Recognition of a prefoldin subunit by a nanobody

A cysteine lies on a helical face of the target, a tubulin prefoldin subunit from Kickxellaceae. Around it, glutamines and glutamates mingle with hydrophobic side chains, offering a binder both hydrogen bonds and nonpolar surface.

Target sequence: MADDGGAAQQTISIEDLPLAQLQNIKSQLEAEINELTGAFTQIKQAQAAFRECKRCIDALTPESQDKTVMVPLSNSLYVPGKIANVDSVVVDIGTGYYVEKSKKDAGAYYDRKIDYVQDNAKRIQETVEKKQASYCGLLEVMQHKISQQQQQQQQQQQHRAGTTPAASAA

Starting nanobody (VHH): QLQLVESGGGLVQAGGSLRLSCTASGSVANMGWFRQGPGKEREFVAVIFWLFDKIYYVDSVKGRFTISRDNAKNTLYLQMNSLKSEDTAVYYCAANISSPLSSFYWGKGTRVTVSS

Residues are numbered sequentially along each chain, not by an antibody scheme. At the start, binder F44, F49 and Y56 gather around the cysteine, target C136. Each trial is compared with the working design, the best variant so far. All structures and binding effects here are computed and would need experiments to confirm them.

1. The swap P100G removes a proline that rests against target T37. The variant is predicted to gain affinity and becomes the working design. Glycine only grazes target N34 and T37, and binder W50 loses its contact with T37. Since packing does not increase, the benefit may come from freeing a loop that proline constrains.

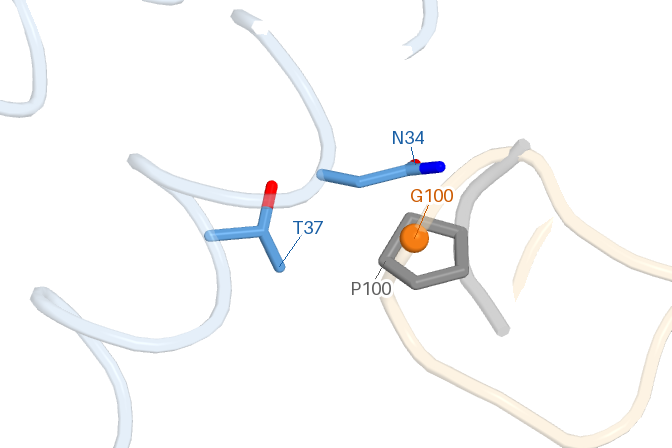
P100G beside target N34 and T37, with the old side chain in gray, the new in orange and target residues in blue. Each close-up shows one of several predicted models, with close polar atoms joined by dashes; the text follows the consensus of the predictions, so the two can differ.

2. F49W enlarges a ring lying on target Q132 and C136, while S102N replaces a serine that skims target N34. For predicted binding, the pair is detrimental and is set aside. The variant cannot be placed reliably on the target. The indole may be too bulky, although either swap could be responsible.

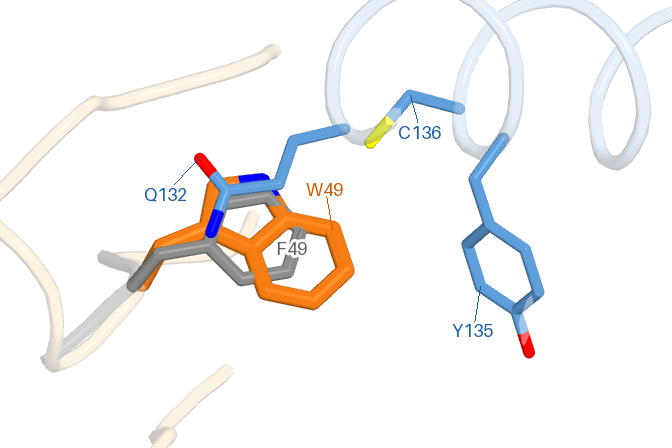
F49W with target Q132, Y135 and C136.

3. F52Q replaces a ring touching target F40, Q125, V128 and E129, and F104W replaces one with no steady partner. Together they are likely beneficial for binding, and both enter the working design. Q52 hydrogen-bonds to target Q125, and W104 to target Y135. Binder W50 now meets target T37 and F40, while binder L51 shifts from T37 to Q125. The polar contacts or the repacking could explain the gain, and neither swap can be credited alone.

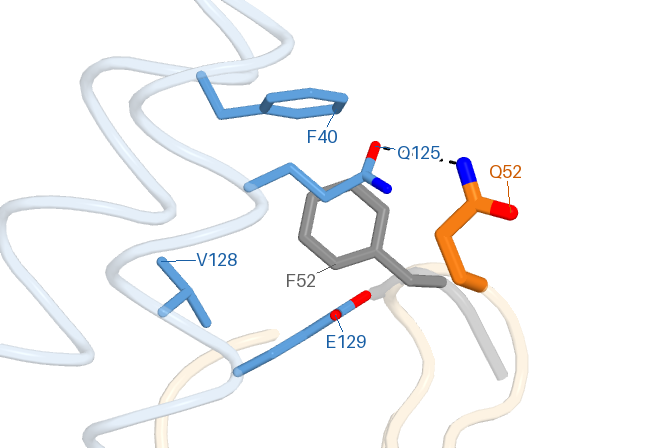
F52Q with target F40, Q125, V128 and E129.

4. F49H alters the ring on target Q132 and C136, and L51F enlarges a leucine nestled against target F40, Q125 and V128. The variant is expected to lose much of its affinity and is dropped. No dependable bound arrangement emerges. Added polarity at one position, crowding at the other, or both may be the cause.

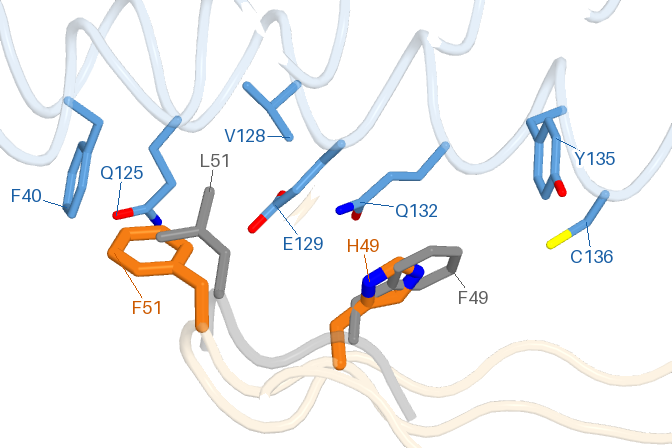
L51F and F49H laid onto the earlier design's pose, with target F40, Q125, V128, E129, Q132, Y135 and C136.

5. Y56V replaces a tyrosine that hydrogen-bonds to the backbone of target E129 and covers target Q132, A133 and C136. For modelled binding, the swap is strongly detrimental, so tyrosine stays. The binder's position becomes uncertain, plausibly because valine has neither the hydroxyl for that bond nor the reach to span the helix surface.

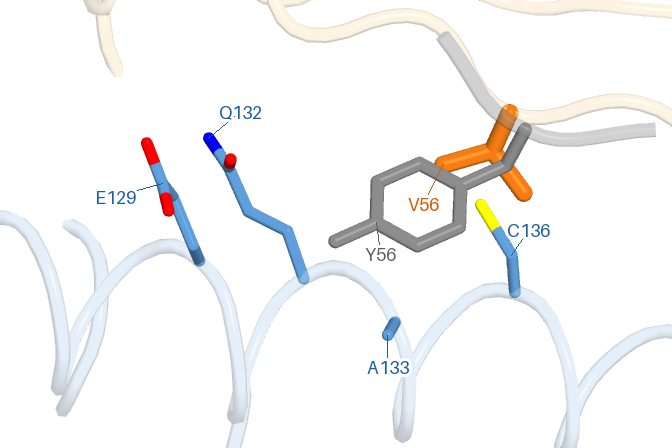
Y56V with target E129, Q132, A133 and C136.

6. V47W enlarges a valine that just brushes target C136, and F49Y adds a hydroxyl to the ring on target Q132 and C136. The pair is likely very detrimental to binding and is not kept. The model settles on no convincing complex. Extra bulk near the cysteine may hold the surfaces apart, though the two effects cannot be separated.

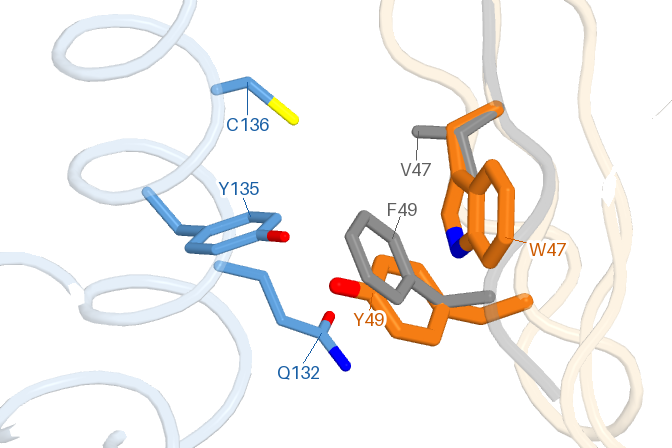
F49Y and V47W laid onto the earlier design's pose, with target Q132, Y135 and C136.

7. L101F changes a leucine that sits against target E30, I33 and Y135 and makes a backbone hydrogen bond with target N34. The variant is predicted to lose affinity sharply, and leucine is retained. Phenylalanine keeps the same partners and the same bond, so the contacts do not explain the loss. A flat, rigid ring may suit this spot less well than a branched chain.

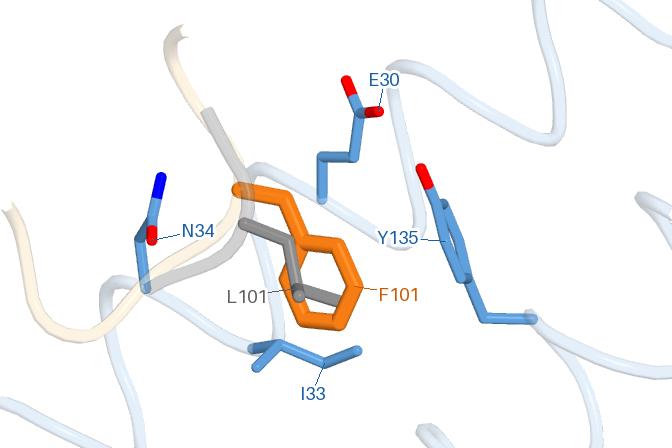
L101F with target E30, I33, N34 and Y135.

8. Y56R replaces the tyrosine spanning target E129, Q132, A133 and C136, while G100A adds a methyl group near target N34 and T37. For computed binding, the combination is highly detrimental and is discarded. R56 still touches A133 and C136 but loses Q132 and the bond to the E129 backbone. A100 only skims N34, and binder W104 releases target Y135. Losing tyrosine is a plausible cause, given Y56V, but alanine may contribute.

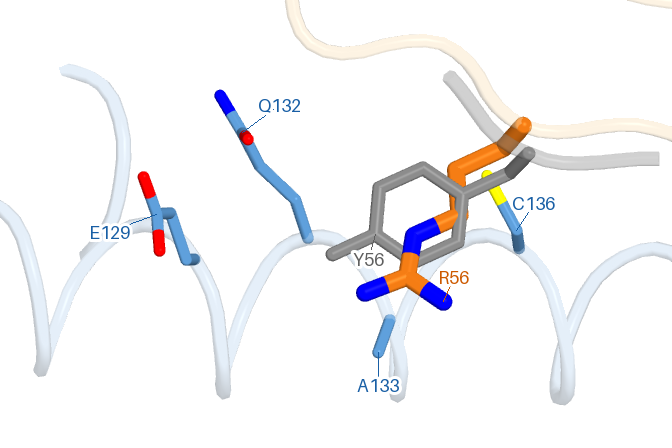
Y56R with target E129, Q132, A133 and C136.

9. S99G removes a side chain in glancing contact with target T37. The swap is likely neutral for binding, and the working design keeps serine. Glycine touches T37 just as lightly. The hydrogen bond from binder W104 to target Y135 disappears, suggesting that neither it nor the serine hydroxyl contributes much.

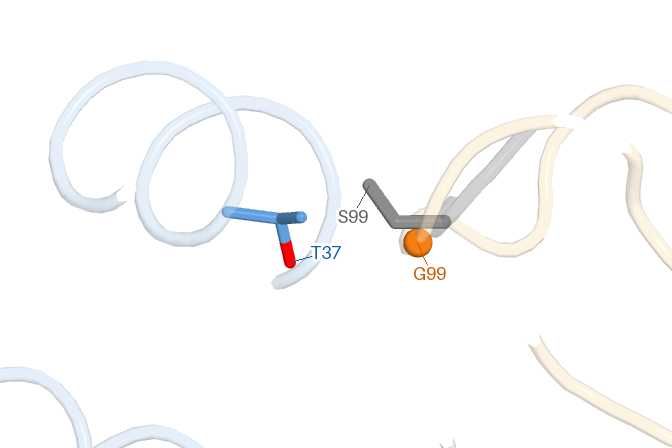
S99G with target T37.

10. Q52N shortens the glutamine that leans on and hydrogen-bonds to target Q125. The variant is expected to keep about the same affinity, and glutamine stays. N52 still touches Q125 but bonds to target Q132. Binder W50 leaves target T37 and F40, and binder L51 leaves Q125. Either amide seems acceptable, perhaps because the new bond offsets what is lost.

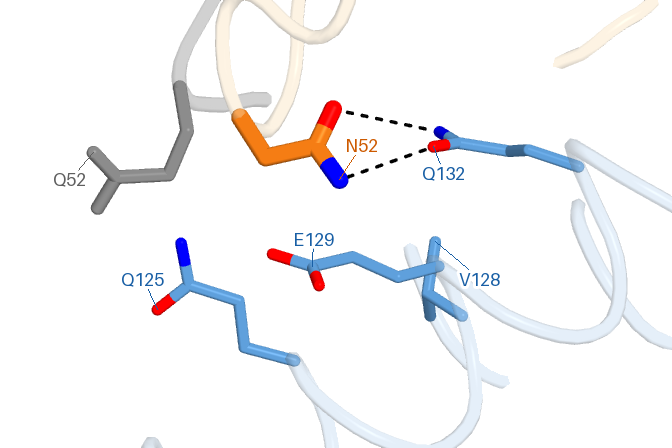
Q52N with target Q125, V128, E129 and Q132.

11. F49Q puts a flexible amide in place of the ring on target Q132 and C136. For predicted binding, it is severely detrimental and is rejected. No reliable docking position remains. This swap isolates position 49 and suggests that the surface around the cysteine needs the nonpolar cover of a phenyl ring.

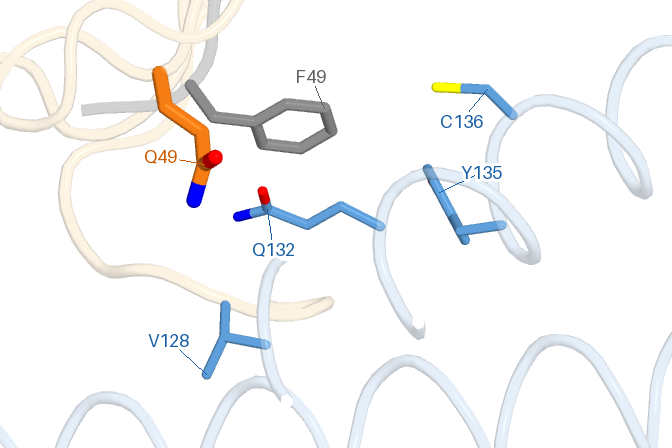
F49Q laid onto the earlier design's pose, with target V128, Q132, Y135 and C136.

12. G100N gives a side chain to the glycine that grazes target N34 and T37. Relative to the working design, it is likely detrimental to binding, so glycine remains. Asparagine makes only faint contact with N34. As with proline, the cost may lie in the loop, which seems to prefer glycine's small size or backbone freedom.

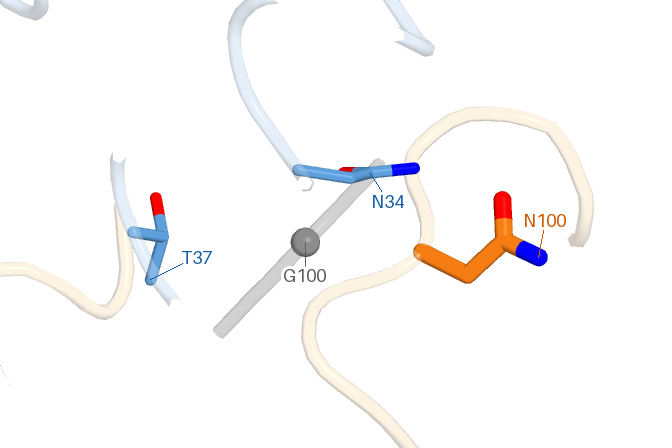
G100N with target N34 and T37.

13. L51F, now alone, replaces the leucine against target F40, Q125 and V128. The variant is predicted to lose a great deal of affinity and is set aside. The ring keeps those partners, but binder W50 loses target F40 and binder W104 loses its bond to target Y135. Similar losses are tolerated in other trials, so a poor fit of the larger ring is the likelier reason.

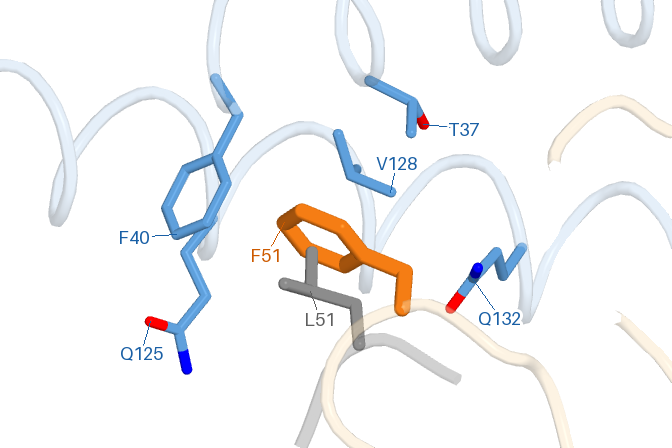
L51F with target T37, F40, Q125, V128 and Q132.

14. Q52F and G100P restore starting residues, replacing the glutamine bonded to target Q125 and the glycine beside target N34 and T37. For modelled binding, the pair is detrimental and is not adopted. F52 again covers target F40, Q125, V128 and E129, while P100 scarcely reaches N34. Binder L51 moves from Q125 back to T37, and binder W50 leaves F40. The ring's broader contact apparently fails to make up for the lost bond, the stiffer loop, or both.

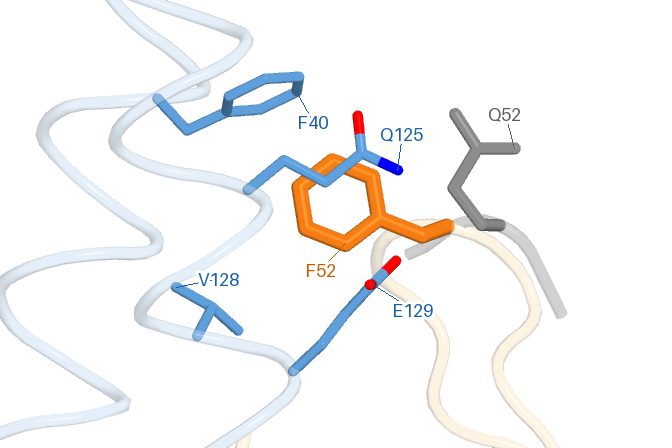
Q52F with target F40, Q125, V128 and E129.

15. N96Q lengthens a residue with no lasting target contact, and S99G removes the serine beside target T37. Together they are likely very detrimental to binding, and neither is kept. Q96 finds no steady partner, G99 brushes target I33 and T37, and binder W104 loses its bond to target Y135. Because S99G alone is neutral, suspicion falls on N96Q or the combination. The contacts offer no explanation, though position 96 may help shape the loop.

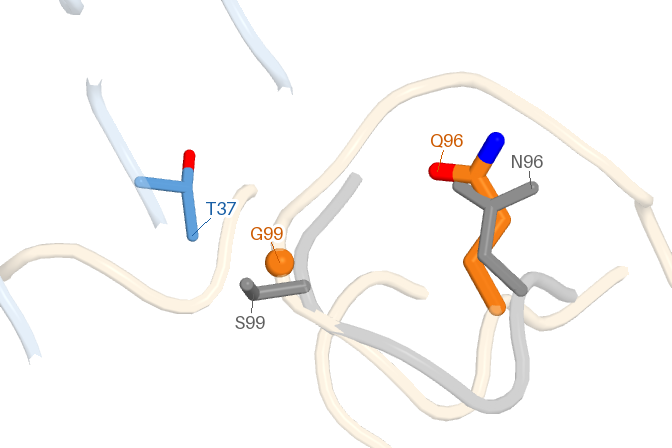
S99G and N96Q with target T37.

16. W50H shrinks the ring resting on target T37 and F40, and S99N replaces the serine that skims T37. The variant is predicted to gain affinity and becomes the working design. H50 has no steady target contact, but N99 settles against T37 and binder K54 forms a salt bridge with target E129. Binder Q52 and W104 lose their earlier hydrogen bonds to target Q125 and Y135. The new packing and charge pair may outweigh these losses, though each swap's share is unknown.

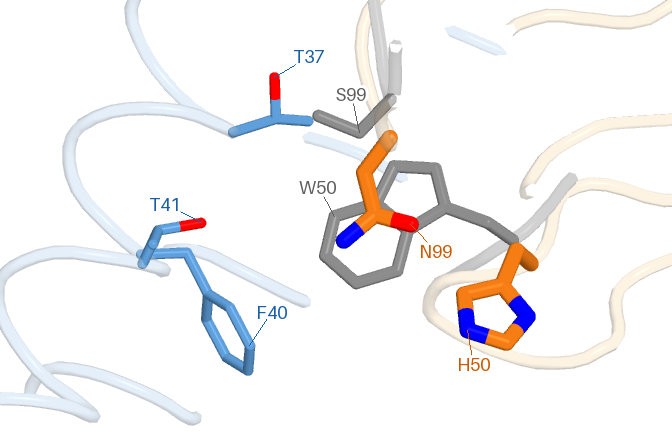
W50H and S99N with target T37, F40 and T41.

The best design of the series carries W50H, F52Q, S99N, P100G and F104W. It ranks far above the start in predicted binding, and its interface is modelled with moderate confidence.

Final sequence: QLQLVESGGGLVQAGGSLRLSCTASGSVANMGWFRQGPGKEREFVAVIFHLQDKIYYVDSVKGRFTISRDNAKNTLYLQMNSLKSEDTAVYYCAANISNGLSSWYWGKGTRVTVSS

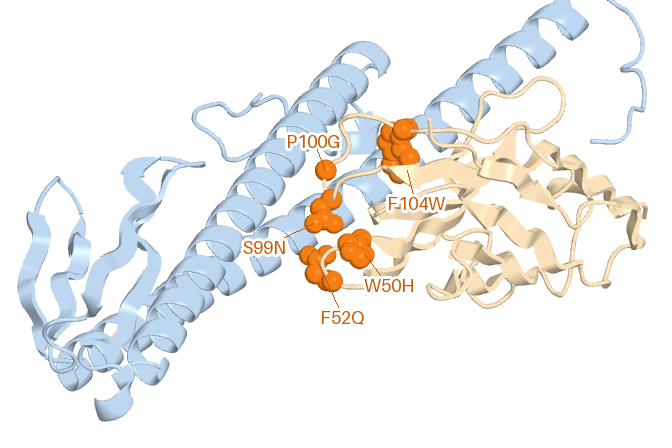
The final complex, with the target in pale blue, the binder in pale orange and side chains that differ from the start as orange spheres.

The predictions favor aromatic cover around target C136, supplied by phenylalanine at binder position 49 and tyrosine at 56, alongside the untested F44. The tyrosine also bonds to the backbone of target E129. They favor leucine at binder position 51, against target F40 and V128, and at 101, against target I33 and Y135. Phenylalanine at either position is costly even though it reaches the same partners.

Around this core, the preferred designs have glycine at binder position 100 and an amide at 52, which in the final model bonds to the backbone of target Q125. Binder H50 and N99 are favored as a pair, accompanied by a salt bridge from binder K54 to target E129, while the hydrogen bond from binder W104 appears dispensable. The predictions argue against replacing binder F49 or Y56, enlarging either leucine, adding a side chain at 100 and, less certainly, lengthening binder N96.